# Interface replacements in a minibinder against an archaeal exosome protein

The starting design was a 77-residue, three-helix minibinder that rested its second helix against an exosome protein from Candidatus Woesearchaeota. All structures and binding effects described here were inferred by computation, and none was observed experimentally.

Target sequence: MRDVHSVTIRVFAKPEEDASKILEGLKALIPFDLEEEKVKIEVDRALGFNERVIQVFTVRLKKASHTNAFLKFLKEKLGRKQCELLYAQKESRFDEDEFAFFIRALKPAWIEKRNLVLTDSGNCYHIRLQLAAYPRKKEVAMERVKKLFKFDNSRS

Starting design: MSEEEDEKLKEILRVRIKKLIEAVKAQLKKKQSFTLEYYLYELEGLEKNIDSIPGLETLKTFLEVRKADIDWVKKNN

The predicted pose of the binder on its target:
């Protein structure tokens, strides 16, 4: 039984930022070789203020082995305190229309120190978890979030 | 005079940007939107760099359009 159907990770890069470092950070969030696993990094462009070109890097994980590996890595990097925070905030992070759970990881902290820090800033790696809820009901989705982020007292 | 008017406009726009950021963050807590995530990233960048932005009247017009865009997303998402 899967907790998520897919994971989408997105990040913005301004022209004055080091896109190479941002892209390396995106790859570092994923605990396997993207090329070997045939997972593409999508590159899109958006126009910002004064016609500045903003790059958008996207990775989509759909295979169960990929999503399971990512979730294990994510929980490990977040640690207990931040997982408990995500669980406490589950109502505000859940999109009922898409059945998705949203996490934002501060971009400078990850790029510079490989420190995974939750943030409400737009300067972030944006992580979208498509929850596997059958039947498609909120309480089933919340049970998946509980399995993902609520800590077990067995090890403290 | 024109420098003093520019500083007054800049301060008005700084406050306006902060209010838009707050509104976007509040809406993201209610309903996720990648469009709003992009606007948040953009607005935070404008706030950080406002002292180096030329053409404050252009920025003013841009923020008016962006506010309307945010309101539309709130209504339709």
């Amino acid at each position: 039984m899967r907790d998520v159907h897919s994971v989408t990770i997105r990040v913005f890069a301004k022209p004055e930022e080091d896109a190479s470092k941002i892209l390396e950070g995106l790859k570092a969030l994923i605990p396997f070789d993207l090329e070997e696993e045939k997972v593409k990094i999508e590159v899109d462009r958006a126009l910002g203020f004064n016609e500045r070109v903003i790059q958008v890097f996207t990775v989509r994980l759909k295979k169960a082995s990929h999503t399971n590996a990512f979730l294990k890595f994510l929980k490990e990097k977040l640690g207990r305190k931040q997982c408990e925070l995500l669980y406490a905030q589950k109502e505000s992070r859940f999109d009922e229309d898409e059945f998705a759970f949203f996490i934002r990881a501060l971009k400078p902290a990850w790029i510079e120190k490989r420190n995974l820090v939750l943030t409400d800033s737009g300067n972030c790696y944006h992580i979208r978890l498509q929850l596997a809820a059958y039947p498609r009901k909120k309480e089933v989705a919340m049970e998946r979030v509980k399995k993902l982020f609520k800590f077990d007292n067995s090890r403290s | 005079m024109s420098e003093e008017e520019d500083e007054k406009l800049k301060e008005i726009l700084r406050v306006r940007i902060k209010k838009l950021i707050e509104a976007v963050k509040a809406q993201l807590k209610k309903k996720q939107s990648f469009t709003l995530e992009y606007y948040l990233y953009e607005l935070e960048g404008l706030e950080k760099n406002i002292d180096s932005i030329p053409g404050l009247e252009t920025l003013k017009t841009f923020l008016e359009v962006r506010k309307a865009d945010i309101d539309w997303v709130k209504k339709n998402n």

On binder helix 2, Phe34, Tyr38 and Tyr41 surrounded target Phe12, Glu37 paired with target Arg104, and Leu40 and Glu44 met the target's Ser121–Gly122 loop. Binder Lys31 formed salt bridges with target Asp95 and Asp97, while Leu46, Ile53, Thr58, Leu59 and Phe62 gathered around target Phe49. Below, residues belong to the binder unless assigned to the target.

## Helix 2 and its flanking helices

The mutant E11K ranked about level with the starting design. Neither side chain made a lasting target contact from this helix 1 position, consistent with a charge reversal having little effect.

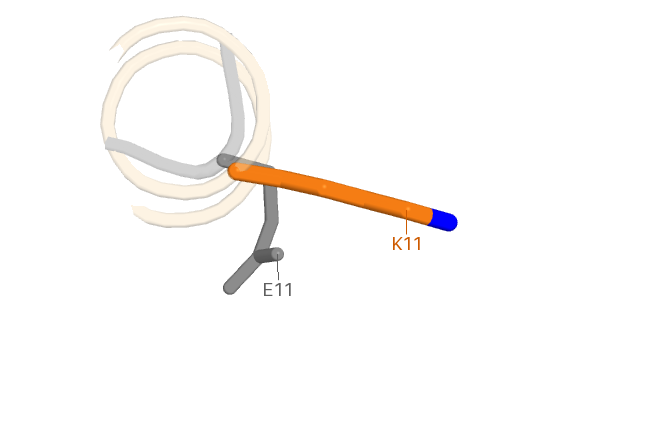
E11K is shown with the old side chain gray and the new one orange; target residues, blue in other close-ups, are too distant to appear. Only one of the repeated predictions is pictured each time, with dashes for its possible hydrogen bonds; only those that persist from model to model count as bonds in the text.

L46F also left predicted affinity essentially unchanged. Like leucine, phenylalanine lay against target Phe49, so the larger ring found no new partner. Tyr38 meanwhile lost its contacts with target Ala46 and Leu47, and the replacement was not kept.

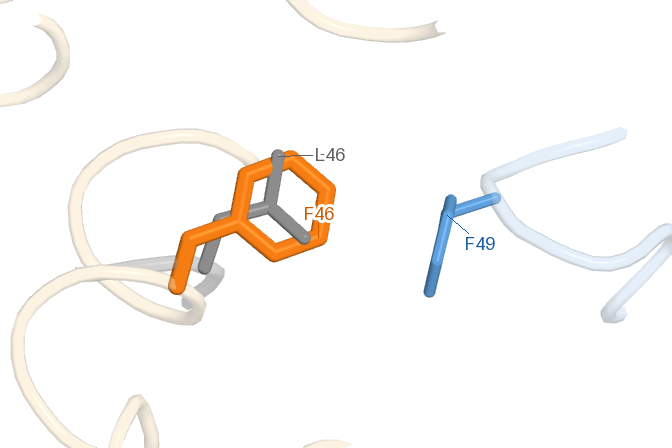
L46F beside target Phe49.

With F34I/E37I/Y41D/E57K, predicted binding was about the same. Ile34 retained target Arg10 and Phe12 and added target His126. Ile37 still lay against target Arg104 and His126, without glutamate's polar bonds. Asp41 gave up tyrosine's hydrogen bonds and its packing against target Phe12, but formed a salt bridge with target Lys14, which may have compensated. Position 57 remained outside the interface.

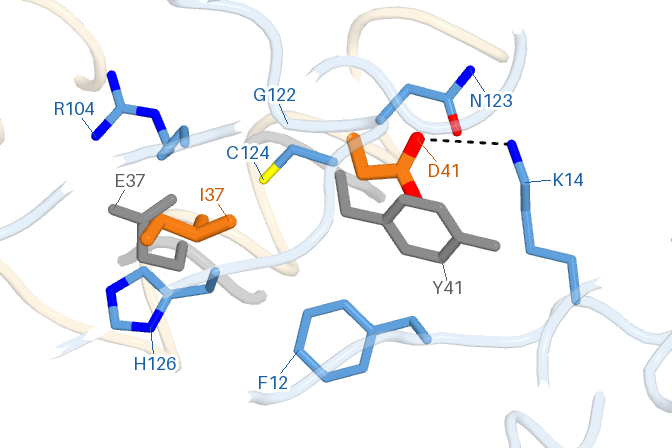
Y41D and E37I with target Phe12, Lys14, Arg104 and His126.

L28I/E37L/F62L likewise ranked alongside the starting design, which remained the running best. Leu37 exchanged the salt bridge to target Arg104 for packing against target Phe12, Cys124 and His126, suggesting that this site could accept a nonpolar side chain. Leu62 kept contact with target Phe49, although Leu59 lost it, and position 28 stayed marginal.

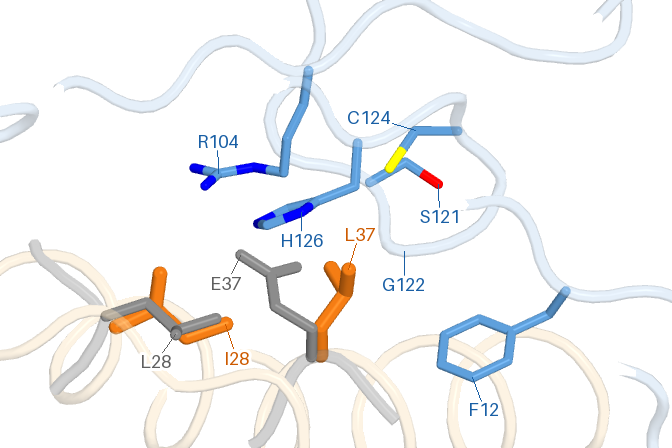
E37L and L28I with target Phe12, Arg104, Cys124 and His126.

K29Y/Y41L/E44I/F62Y was predicted to bind far more weakly, and no reliable complex was obtained. Leucine could not reproduce the side-chain hydrogen bonds from Tyr41 to target Lys14 and Glu17, nor isoleucine those from Glu44 to target Ser121 and Gly122. These losses were a plausible cause, but could not be separated from the new tyrosines, one at a position that had contacted target Phe49.

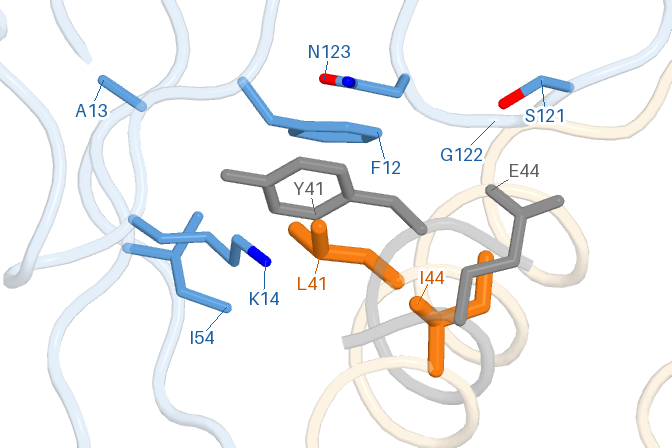
Y41L and E44I with target Phe12, Lys14, Ser121 and Gly122.

Predicted affinity decreased for K25N/E44N/G45W, whose placement was also uncertain. The mutant removed the charge that paired Lys25 with target Asp120 and shortened the side chain reaching target Ser121. It also put a bulky ring where glycine had only grazed target Lys14, possibly crowding the interface.

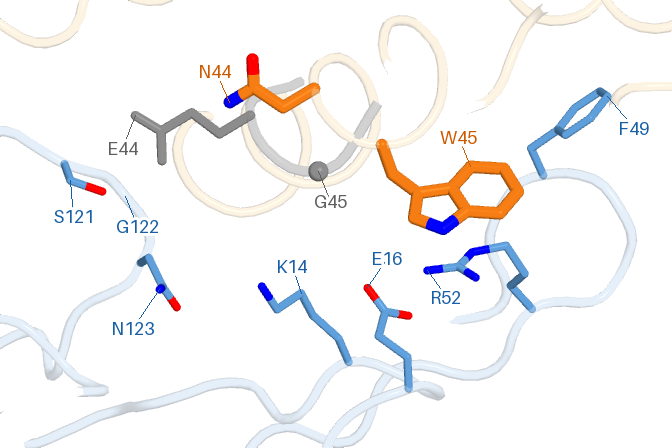
E44N and G45W with target Lys14, Phe49, Arg52 and Ser121.

## The strand surface around target Phe12 and the binder's periphery

Y38F was predicted to bind far more tightly and became the running best. Phenylalanine preserved the packing against target Phe12, Ala46 and Ile54, while the hydrogen bonds to the backbone of target Leu47 and Gly48 disappeared. Only a hydroxyl had been removed, so those bonds probably did not repay the cost of taking a polar group out of water, or they held the ring in a less favorable position.

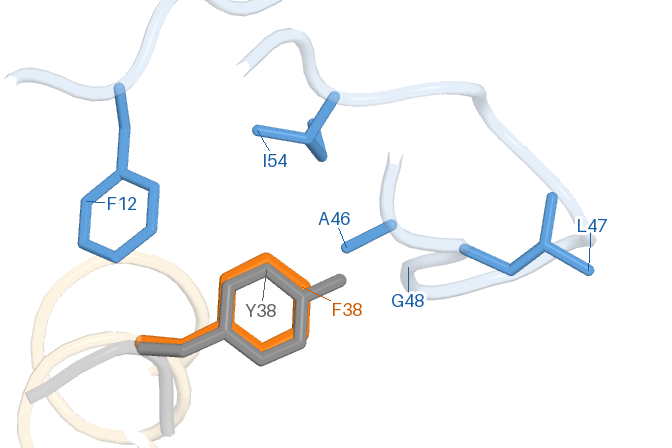
Y38F among target Phe12, Ala46, Leu47, Gly48 and Ile54.

Against this new running best, L28Y/E37D/F38D ranked far lower and could not be placed with confidence. Asp38 substituted a small, charged group for the ring on the hydrophobic patch at target Phe12 and Ile54, a likely penalty. The shorter reach of Asp37 toward target Arg104 and the added bulk at position 28 may also have contributed.

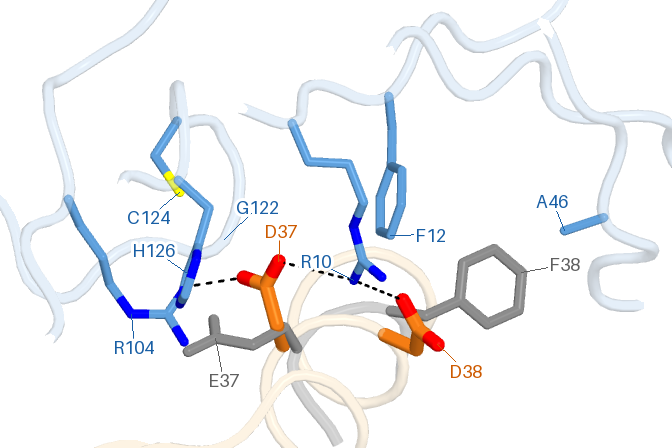
E37D and F38D with target Phe12, Ala46, Arg104 and His126.

Predicted affinity increased with E11K/E37I/S52K/L59E, and all four replacements were carried forward. Ile37 leaned on target Arg104 without the former salt bridge, and neither new lysine engaged the target. Position 59 lost contact with target Phe49, as did Ile53 and Thr58. Elsewhere, Leu40 gained target Ser121, Glu42 gained target Gly48, and Gln32 moved its hydrogen bond from target Arg104 to the backbone of target Ser92. The binder may have settled into a better fit, but no single replacement could be credited.

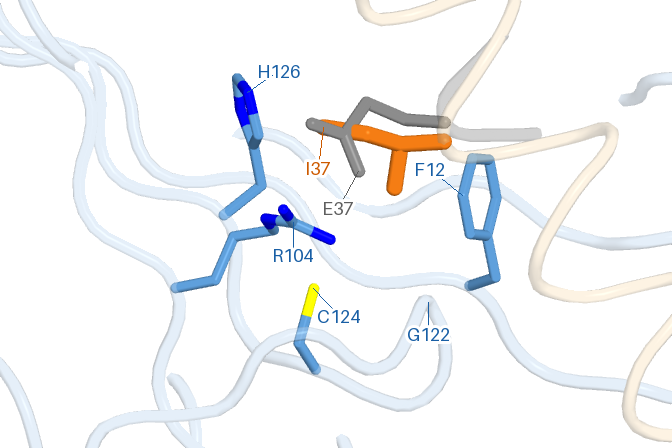
E37I with target Phe12, Arg104, Gly122, Cys124 and His126.

D69Q made no appreciable difference to predicted binding and was set aside. This helix 3 position had no persistent target partner as either an acid or an amide.

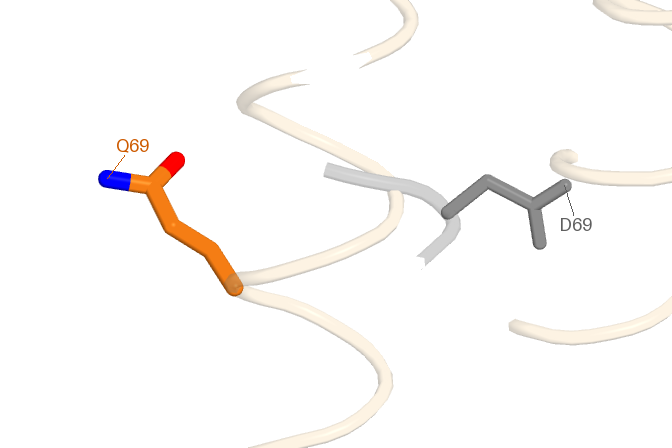
D69Q in superposed binders, with no target residue near enough to draw.

F38H/Y41E/L43N/E44Q was a far poorer predicted binder. It adopted a different pose, in which none of the four new side chains held a stable contact. Previously, Phe38 and Tyr41 had covered target Phe12, Leu43 had met target Phe49, and Glu44 had bonded to target Ser121 and Gly122. Making so much of helix 2 more polar probably removed the surface that had positioned it.

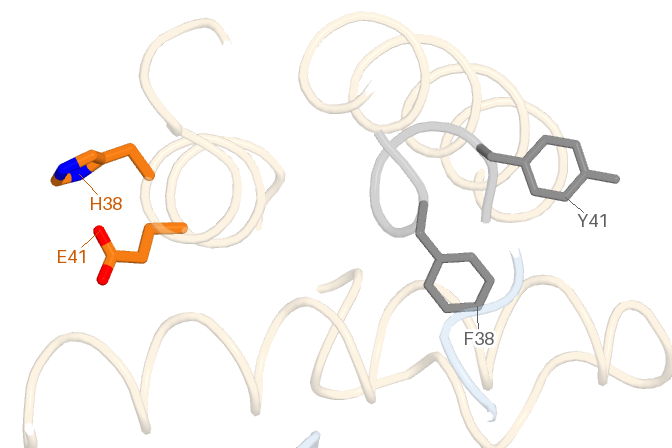
Y41E and F38H in superposed binders, with no target residue within drawing range.

For E3K/Q27N/D69Q, predicted binding was far weaker and no dependable pose emerged. None of these positions had consistently touched the target, and D69Q alone had been neutral. The contacts did not explain this result.

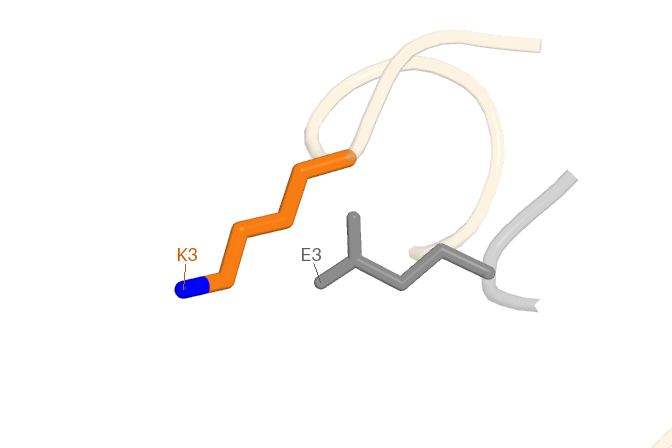
E3K overlaid on the earlier pose, with no target residue close enough to show.

F34D/L40K/Y41L/E64T ranked far lower, again without a trustworthy pose. Phe34 had lain across target Arg10, Phe12, Val56 and His126, and Leu40 against target Ser121 and Gly122. Charged side chains were probably poor substitutes for this packing, even with an arginine near Asp34. The mutant also removed the Tyr41 ring and hydroxyl and replaced Glu64, which had reached target Phe49 and Asn50, so the cause could not be localized.

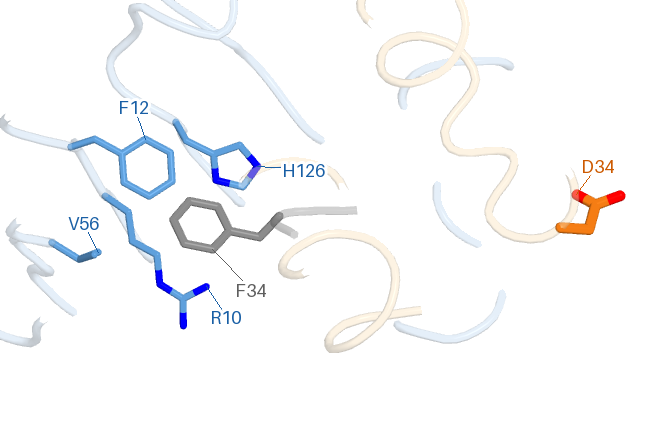
F34D overlaid on the earlier pose, with target Arg10, Phe12, Val56 and His126.

## The target loops at Phe49 and Ser121, and the rim near Ser92

Predicted affinity decreased sharply for Q32N/F34H/I37S/E42V. Ser37 no longer packed against target Arg104, and Val42 kept target Phe49 but lost the bond to its backbone, along with contacts to target Gly48 and Ile54. His34 no longer reached target Val56 or His126, and Lys31 lost its salt bridge to target Asp95. New hydrogen bonds, from Asn32 to target Arg104 and from His34 to target Arg10, apparently did not offset these losses.

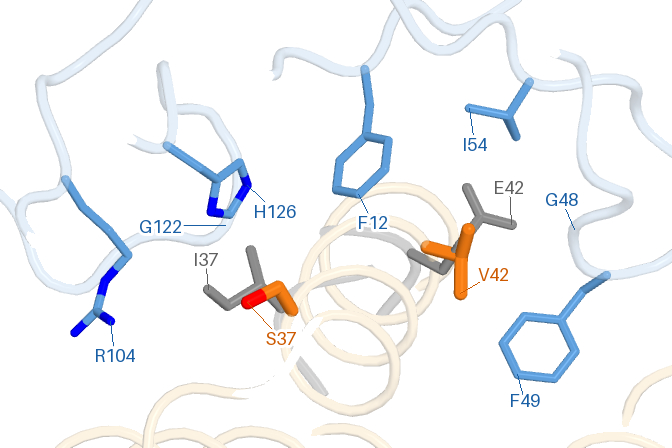
E42V and I37S with target Gly48, Phe49, Ile54 and Arg104.

The single mutant V65R was predicted to bind much more weakly. Valine had rested against target Phe49, whereas arginine found no stable partner. Arg66 came into contact with that ring, but Thr61 and Glu64 lost their hydrogen bonds to target Asn50, and Glu42 left target Ile54. A compact nonpolar residue at position 65 therefore seemed to help seat helix 3 against this loop.

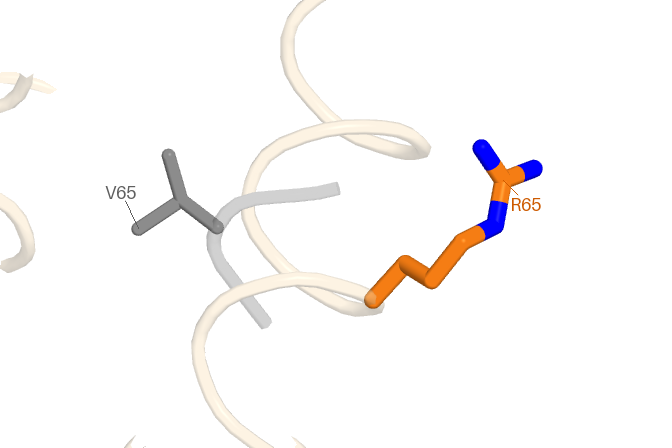
V65R in superposed binders, with no target residue near enough to appear.

E44A/L46Y/K60Q/E64Q was a much poorer predicted binder, with an unresolved placement. Alanine could not make the hydrogen bonds from Glu44 to target Ser121 and Gly122. The other replacements altered residues facing target Phe49 and Asn50, so disturbance at either loop could have been responsible.

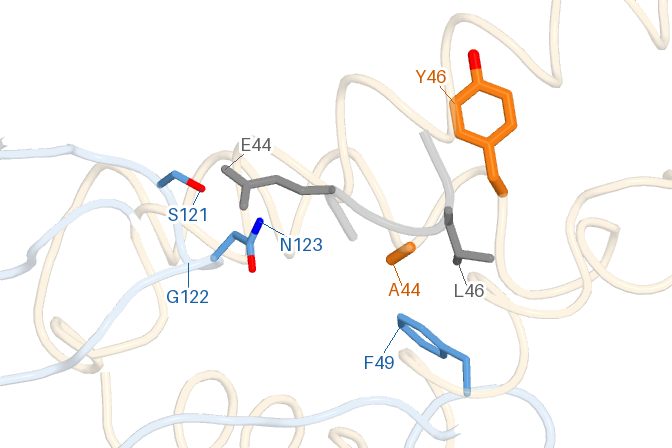
E44A and L46Y overlaid on the earlier pose, with target Phe49, Ser121, Gly122 and Asn123.

L28E/I37T/E42W/E64W ranked far below the running best and yielded no convincing complex. Glu42 and Glu64 had both packed against target Phe49 while bonding to the backbone of its loop, an arrangement that bulky tryptophans were unlikely to reproduce. Thr37 also offered less nonpolar surface to target Arg104, and Glu28 added a charge at the rim.

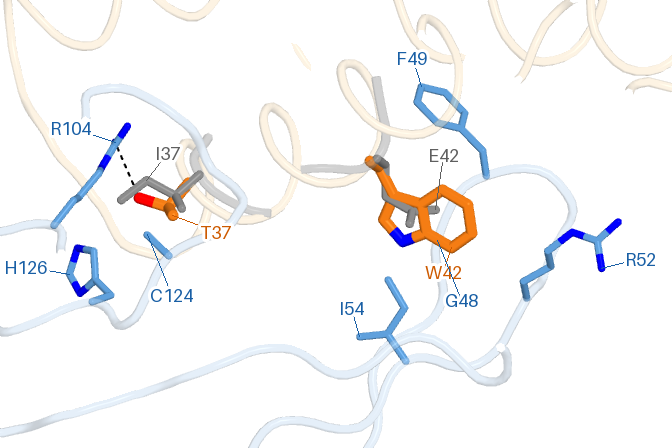
E42W and I37T with target Gly48, Phe49, Ile54 and Arg104.

Predicted binding was also far weaker for L40H/E42Y/E44D, and the binder shifted. His40 and Asp44 lost hold of target Ser121 and Gly122, while Tyr42 lay against target Gly48 and Phe49 without the former backbone hydrogen bond. Lys31 lost both salt bridges. New contacts, including Lys30 with target Asp97 and Leu13 with target Phe49, appeared insufficient to compensate.

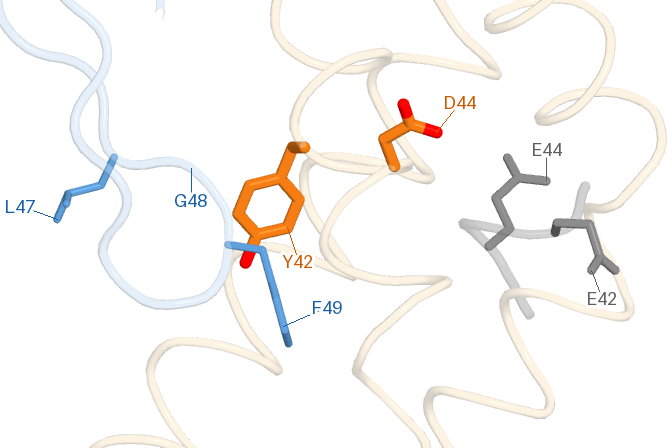
E42Y and E44D in superposed binders, with target Leu47, Gly48 and Phe49.

K29G/I53T/D69Q was predicted to bind more tightly and became the running best. Gly29, like lysine, only brushed target Ser92, and positions 53 and 69 stayed out of regular contact. Ile37 gained target Gly122, Phe38 exchanged target Ala46 and Leu47 for target Phe49, and Tyr41 now used its own backbone to bond with target Lys14. The benefit may have been indirect, since the contacts of the replaced residues did not account for it.

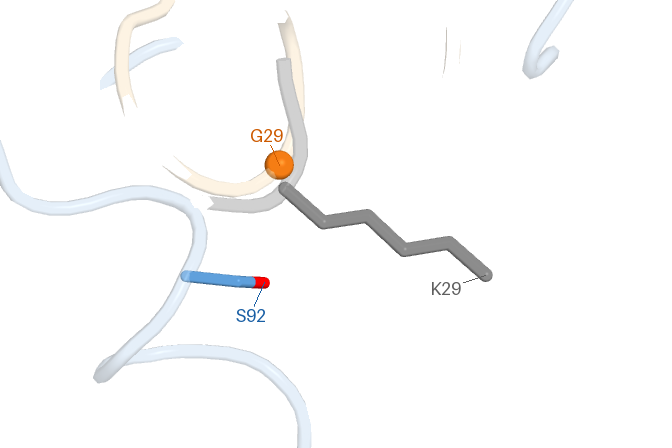
K29G near target Ser92.

## The whole interface

The best design overall carried E11K/K29G/E37I/Y38F/S52K/I53T/L59E/D69Q. It ranked far higher than the starting design, and its interface was predicted with confidence.

Final design: MSEEEDEKLKKILRVRIKKLIEAVKAQLGKKQSFTLIFYLYELEGLEKNIDKTPGLETEKTFLEVRKAQIDWVKKNN

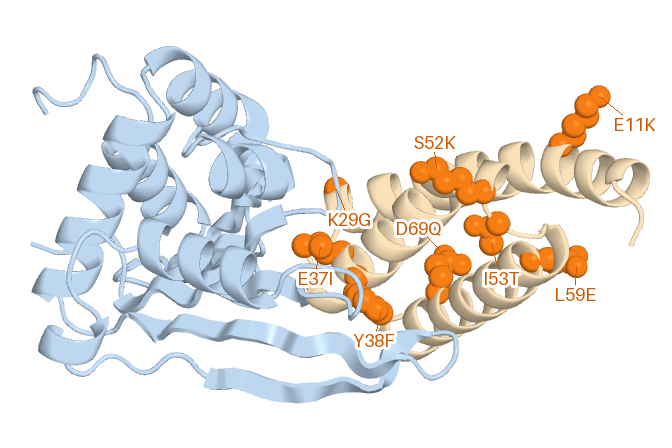
The final complex, with the target pale blue, the binder pale orange and side chains that differ from the start as orange spheres.

The predictions favored a largely hydrophobic helix 2 face over target Phe12, built from Phe34, Ile37, Phe38 and Tyr41. The clearest preference was for an aromatic ring without a hydroxyl at position 38. Position 37 accepted isoleucine or leucine in place of a salt-bridging glutamate, and Ile34 and Asp41 were tolerated in one combination. Beside target Phe49, small nonpolar Val65 was strongly preferred to arginine.

Around this core, the favored design kept Lys31 against target Asp95 and Asp97, Leu40 and hydrogen-bonding Glu44 against target Ser121 and Gly122, Glu42 paired with target Lys14 and Arg52, and Glu64 at target Phe49 and Asn50. Support for these was less direct, because Lys31 was never replaced and the others changed only in combination. The predictions disfavored mutants that put aspartate or histidine at positions 34 or 38, replaced Glu44, or introduced large rings at positions 42 and 64. They generally favored preserving the central packing, even at the cost of a hydrogen bond.